# Tuning a minibinder against a DUF465 protein

Target, a DUF465 domain-containing protein from Gammaproteobacteria: MLNENHAFILDFPELKLDIVQLNHDDPKFKADLQQYHQLDYDIRQLEISGSPIDDDSMHALKRQRMELKDVLHKQLIEHHEQIMH

Starting binder, 94 residues: SERAFRAFVRLVRQLIALDPADPANAAKIDELFDAAQIVVEAQRDDPHIQAVFVEIFLILLERRPPRLRSPRQRRQHREMLRLHAAVQERIANQ

Modelled complex:
């Protein structure tokens, strides 16, 4: 699941349920969510290790995480609008 | 299983649609939480999914005004808090 540092979901049970449904039903969303979790985990491990890569490389990883979060967010909004009509 | 997953989704959608502060909904809300607890506790095969189900359950139960929470619901709340901690520990040990 997405972590609190990147506040994808807080206390909105409707959105939490939508994410679970999309992850179950939509292979593209599932793959994107898995990539987000892996990238976030990798960034956190690098930060814990004292950031052993250069600043430009770390910024590029964080940018990729942000871009993927935006993709997931758009997919989620589109799904939510389909449910609501 | 697929049936359990779909059952939980349906139960939560019904809970979201009901006003938790309206006493007229109390019996239906109690019934829905009882059913939802069974489904959440049965979701042992995937701790990540179970964690999300428990979190949704807790958020919805905690939205009820304290004066409308029965002793039964206070017990459910404690049980789900314990389950959440256990599931988080399982995830941390992966």
């Amino acid at each position: 699941m997405l972590n609190e540092n990147h506040a994808f979901i807080l206390d909105f049970p409707e959105l939490k349920l939508d994410i679970v449904q999309l992850n179950h039903d939509d292979p593209k969303f599932k793959a994107d969510l898995q990539q987000y979790h892996q990238l976030d985990y990798d960034i956190r491990q690098l930060e814990i290790s004292g950031s052993p890569i250069d600043d430009d490389s770390m910024h590029a990883l964080k940018r990729q995480r942000m871009e993927l979060k935006d993709v997931l967010h758009k997919q989620l909004i589109e799904h939510h609008e389909q449910i609501m009509h | 299983s697929e049936r359990a997953f779909r059952a939980f989704v349906r139960l939560v959608r019904q809970l979201i649609a009901l006003d938790p502060a309206d006493p007229a909904n109390a019996a239906k809300i109690d019934e829905l939480f009882d059913a939802a607890q069974i489904v959440v506790e049965a979701q042992r095969d995937d701790p990540h999914i179970q964690a999300v189900f428990v979190e949704i359950f807790l958020i919805l139960l905690e939205r009820r005004p304290p004066r409308l929470r029965s002793p039964r619901q206070r017990r459910q709340h404690r049980e789900m808090l314990r389950l959440h901690a256990a599931v988080q520990e399982r995830i941390a040990n992966q």

The site lies on the target's helices and comprises the nonpolar L10, L17, I19, V20, L33 and I83, the polar Q21, N23, H24, Q34, H37 and Y41, and the charged K16 and D25.

All structures and effects here come from comparing computer predictions, and none is measured. Each step mutates the template, meaning the best binder so far. The first template is the starting binder, which the model cannot place on the target with confidence.

## Step 1

Does the R13→Y, L60→F variant weaken or strengthen the binder's association with the target?

Prediction: It weakens it. Aromatic rings replace a positive charge in helix 1 and a leucine in helix 3. Neither version docks reliably, so contacts cannot explain the loss, and the template stays.

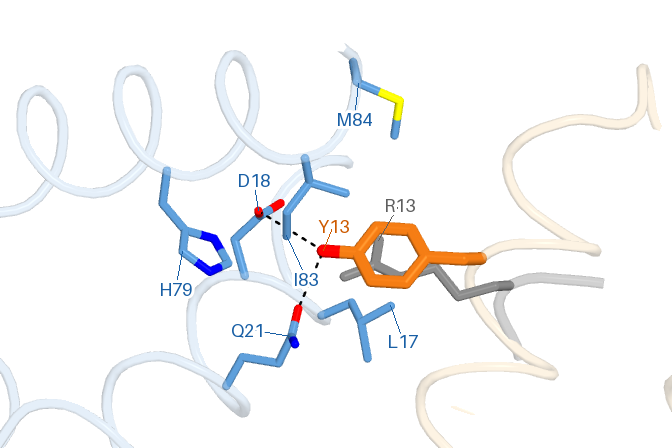
R13→Y near target L17, Q21 and I83, with the old side chain gray, the new one orange and target residues blue. In every panel, a dashed line is a polar contact in that particular model; the text follows the consensus of the predictions, so the two can differ.

## Step 2

Do R6→N and H77→R compromise binding relative to the template?

Prediction: Yes, they compromise it. Helix 1 gives up a long, positive side chain and helix 4 gains one. The binder's placement remains uncertain, and both mutations are dropped.

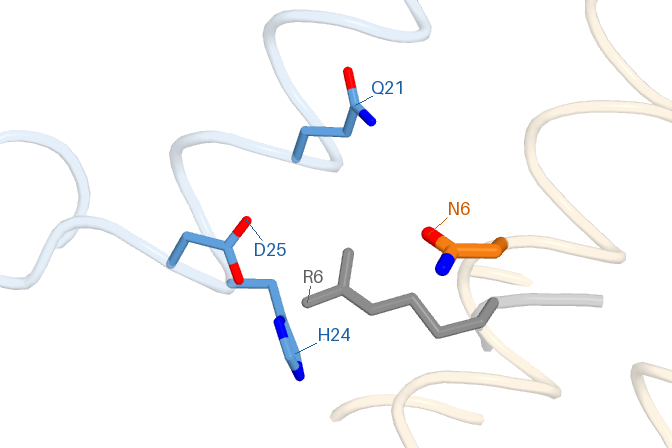
R6→N with target Q21, H24 and D25.

## Step 3

What is the binding consequence of E2→Q with L60→Y?

Prediction: Reduced binding. Helix 1 loses a negative charge while helix 3 gains a bulky ring. Both aromatics tried at position 60 fare worse, though each has a companion mutation that could be responsible.

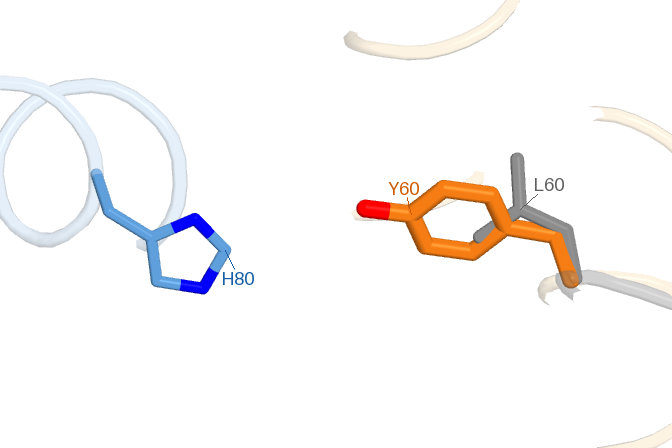
L60→Y with target H80, the old binder overlaid on the new pose.

## Step 4

Do E55→D and R63→Q strengthen the binder's hold on the target?

Prediction: No, binding gets weaker. In helix 3, one acid shortens and one positive charge disappears. Aspartate generally suits helices less than glutamate does, a possible cost, but no dependable interface is available to inspect.

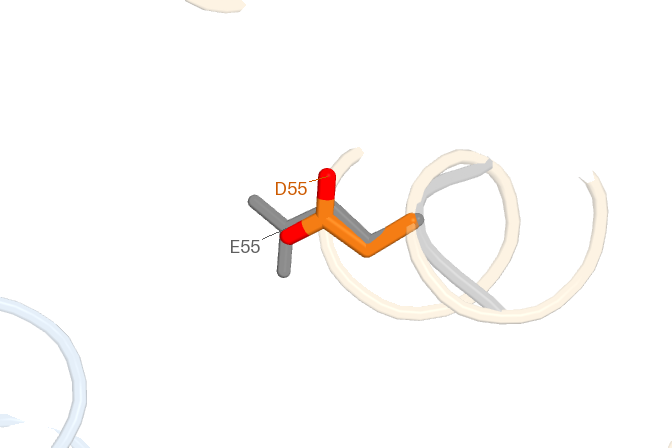
E55→D, the old binder overlaid on the new pose, with no target residue near enough to draw.

## Step 5

Does combining V12→I with I16→V weaken or strengthen the association?

Prediction: It weakens it. These helix 1 mutations effectively move one methyl group a turn along the helix. The docking stays unresolved, leaving the loss unexplained, and the template is retained.

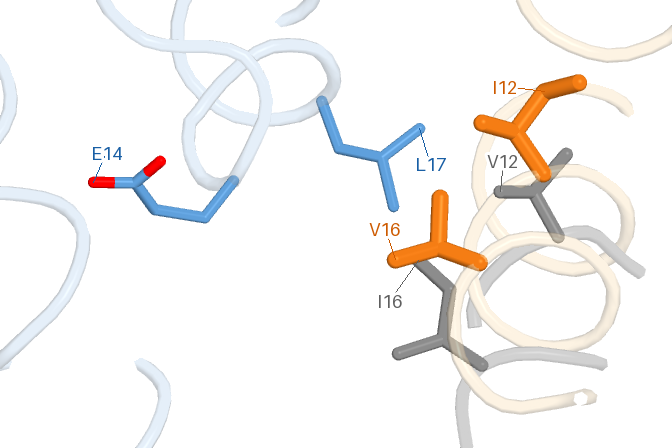
V12→I and I16→V with target E14 and L17.

## Step 6

Do R13→T and I49→L compromise binding?

Prediction: Yes, the variant trails the template. Threonine shortens and neutralizes a helix 1 side chain, while leucine shifts a branch point in helix 3. No trustworthy contacts show which matters.

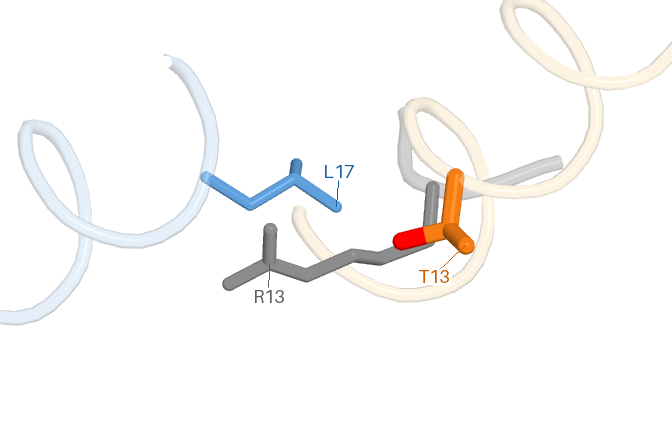
R13→T with target L17, the old binder overlaid on the new pose.

## Step 7

How does R13→I with H48→A affect binding?

Prediction: Binding is reduced. Helix 1 trades a charge for a hydrophobic group, and helix 3 loses a polar ring. The binder still finds no clear position, so the pair is set aside.

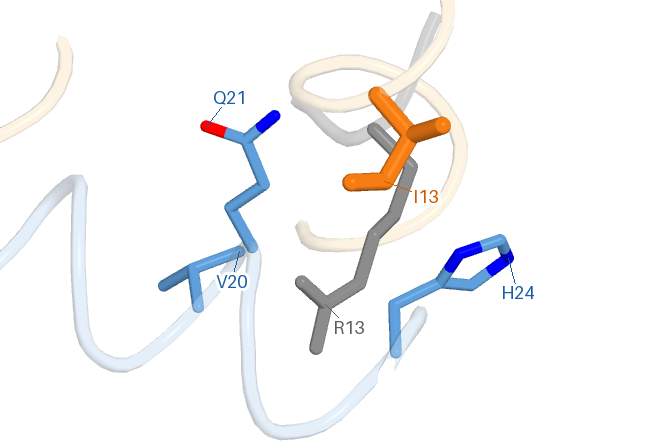
R13→I with target V20, Q21 and H24, the old binder overlaid on the new pose.

## Step 8

Do E2→K and E55→Q tighten the binder's grip?

Prediction: No, they loosen it. Reversing a charge in helix 1 and erasing one in helix 3 makes the binder more positive, without settling where it sits. The template stands.

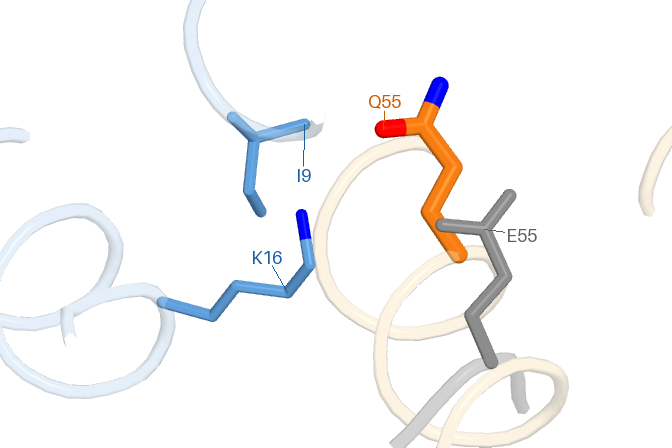
E55→Q with target I9 and K16.

## Step 9

Is the association weaker or stronger with I49→A and I56→D?

Prediction: Weaker. Helix 3 loses two large hydrophobic side chains, one of them to an acid. Less surface for packing is a plausible cause, although neither model is firm enough to confirm it.

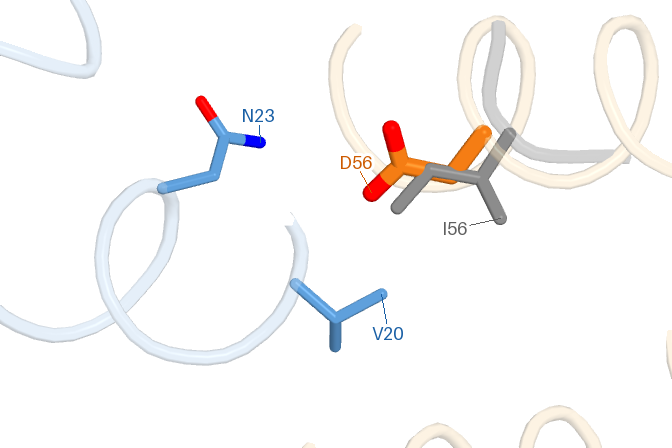
I56→D with target V20 and N23, the old binder overlaid on the new pose.

## Step 10

Do R6→Y and R13→N set binding back?

Prediction: Yes, they set it back. Two arginines on the same face of helix 1 become neutral, removing potential salt-bridge donors. With the docking still uncertain, no particular lost contact can be blamed.

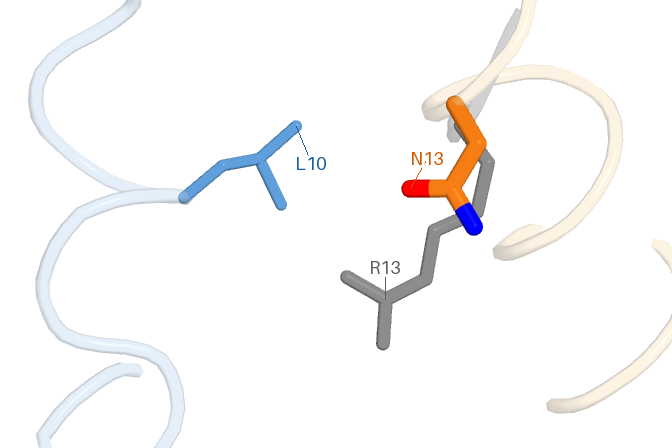
R13→N with target L10, the old binder overlaid on the new pose.

## Step 11

What do F5→Q and R6→Y mean for binding?

Prediction: Reduced binding. In helix 1, the aromatic ring moves along by one position and a charge is lost. No reliable interface emerges, and the starting binder remains the template.

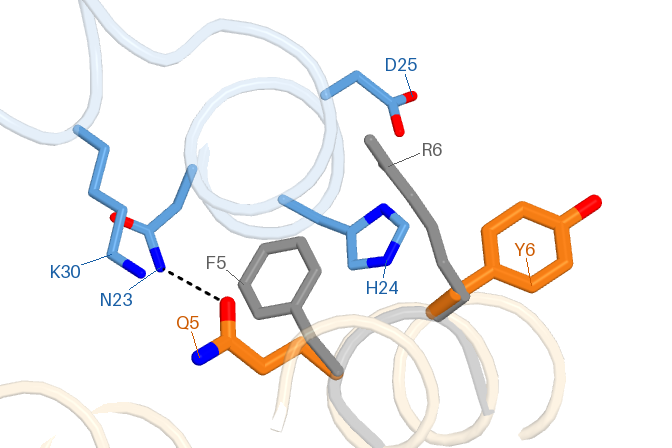
F5→Q and R6→Y with target N23, H24, D25 and K30, the old binder overlaid on the new pose.

## Step 12

Do Q37→K and F53→Y strengthen the binder's hold?

Prediction: Yes, they strengthen it. The binder now adopts a defined pose, with Y53 in helix 3 resting against target V20. Tyrosine keeps a ring suited to that nonpolar side chain and adds a hydroxyl that tolerates water. Binder K37, in helix 2, makes no consistent contact with the target. Y53 is the more obvious contributor, but neither mutation is tested alone. Both enter the template.

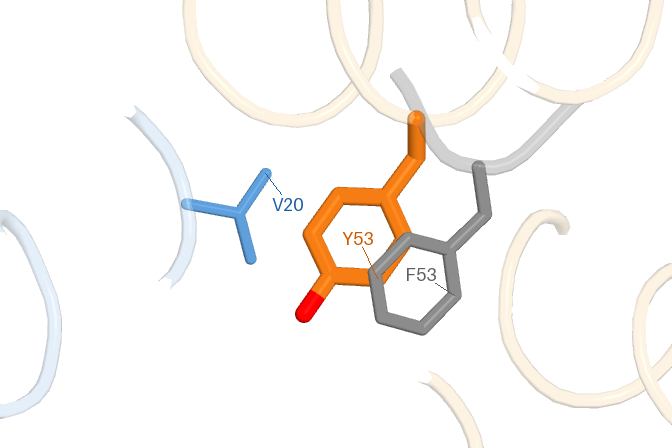
F53→Y with target V20.

## Step 13

Does the Q43→N, A92→R variant weaken or strengthen the association?

Prediction: It strengthens it greatly. In helix 2, Q43 has no lasting target contact, whereas N43 grazes target N23. In helix 4, A92 brushes target R44 and Q45, whereas R92 just reaches target Y41.

Such light contacts hardly explain so large a gain. Elsewhere, binder R13 now packs against target I83, binder I56 leaves target L17, and binder L60 and R63 leave target P13. The pair may therefore favor a different seating of the binder. Both mutations are carried forward.

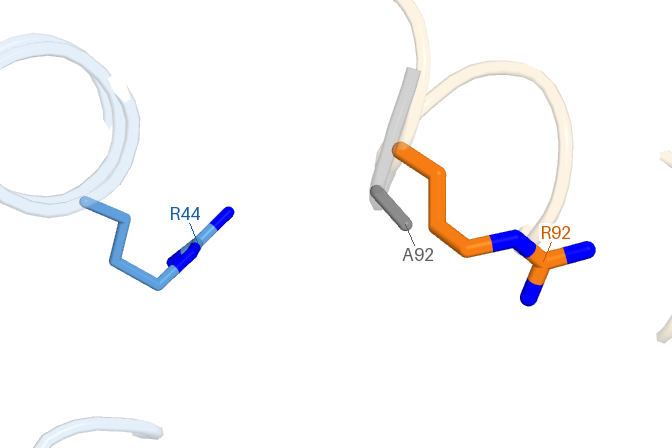
A92→R with target R44.

## Step 14

Do F8→I and V9→L compromise binding relative to this template?

Prediction: Yes, severely. In the template's helix 1, F8 lies against target L17, and V9 against target L17 and Q21. The variant loses the defined pose. Both replacements are hydrophobic, which suggests that shape matters here: isoleucine lacks the broad ring, and leucine may crowd the space valine fills. Neither is kept.

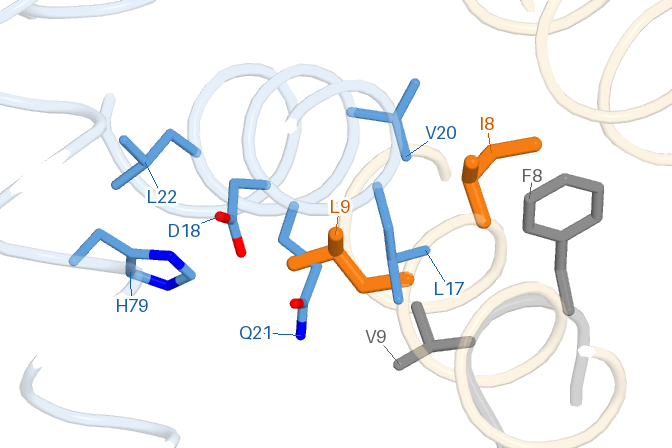
F8→I and V9→L with target L17, V20 and Q21, the variant overlaid on the template's pose.

## Step 15

What is the binding consequence of E2→Q with F8→H?

Prediction: Sharply reduced binding. In helix 1 of the template, E2 hydrogen-bonds to target H24 and F8 covers target L17. The variant can no longer be placed with confidence. Neutral glutamine may be a poorer partner for H24, and histidine's smaller, polar ring a poorer match for leucine. Both F8 replacements are consistent with a need for a large nonpolar ring, though neither isolates it. The template stays.

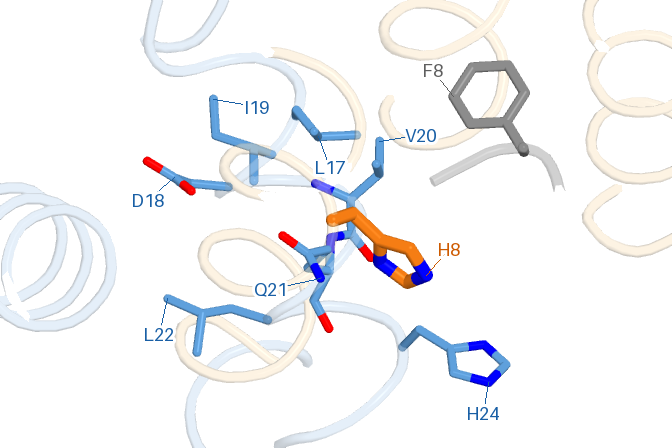
F8→H with target L17, V20 and Q21, the variant overlaid on the template's pose.

## Step 16

Do R13→I and H48→Q strengthen the binder's hold?

Prediction: No, binding gets far weaker. In the template, R13 of helix 1 hydrogen-bonds to target Q21 and packs against target I83, while H48 of helix 3 leans on target H37. The variant has no dependable pose. Isoleucine cannot make that hydrogen bond, and glutamine offers no ring to H37. Arginine's combination of reach and polarity may be what counts, since tyrosine, threonine and asparagine also fare worse at position 13, always alongside another mutation. The pair is dropped.

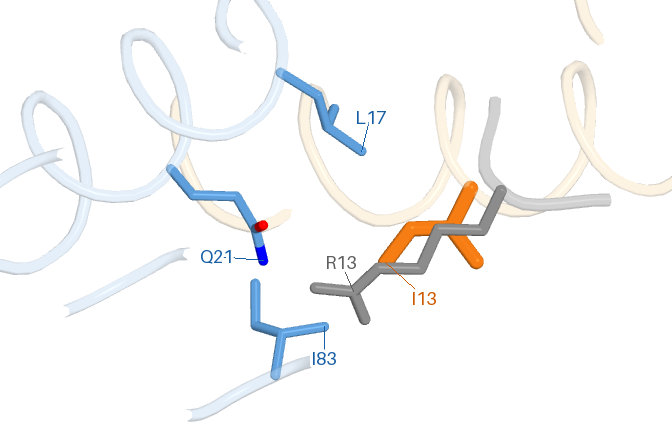
R13→I with target L17, Q21 and I83, the variant overlaid on the template's pose.

## The resulting binder

The best design is the step 13 variant, carrying Q37→K, Q43→N, F53→Y and A92→R. It has a confidently modelled interface and is predicted to bind far better than the start.

Final sequence: SERAFRAFVRLVRQLIALDPADPANAAKIDELFDAAKIVVEANRDDPHIQAVYVEIFLILLERRPPRLRSPRQRRQHREMLRLHAAVQERIRNQ

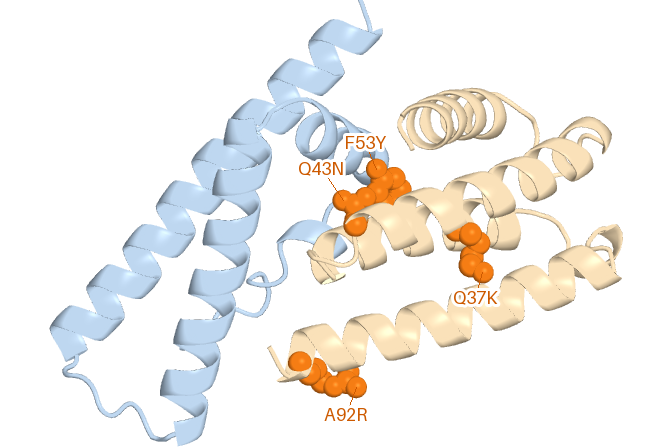
The final complex, with the target pale blue, the binder pale orange and side chains that differ from the start as orange spheres.

## What does this target want from a binder?

The predictions favor two binder helices packed around target L17 and V20, with polar contacts alongside. Helix 1 supplies the aromatic F5 against target V20, Q21 and H24, and the ring of F8 with the compact V9 and V12 against L17. Its charged side chains match nearby partners: E2 hydrogen-bonds to target H24, R6 forms a salt bridge with D25, and the long R13 spans Q21 and I83.

Helix 3 covers target V20 with the nonpolar V52 and I56 and the aromatic Y53. Target K16 gets hydrophobic packing from binder V52, I56 and I59, plus a salt bridge from the acidic E55. Binder I49 meets target N23, the H48 ring meets H37, and the backbone of the terminal Q94 hydrogen-bonds to Y41.

The models favor keeping K37 with Y53 and N43 with R92. They argue against reshaping or adding polarity to the patch facing target L17, shortening R13, or stripping the binder's interface charges and hydrophobic bulk. Because every mutation is tested in a pair, these single-position preferences remain inferences.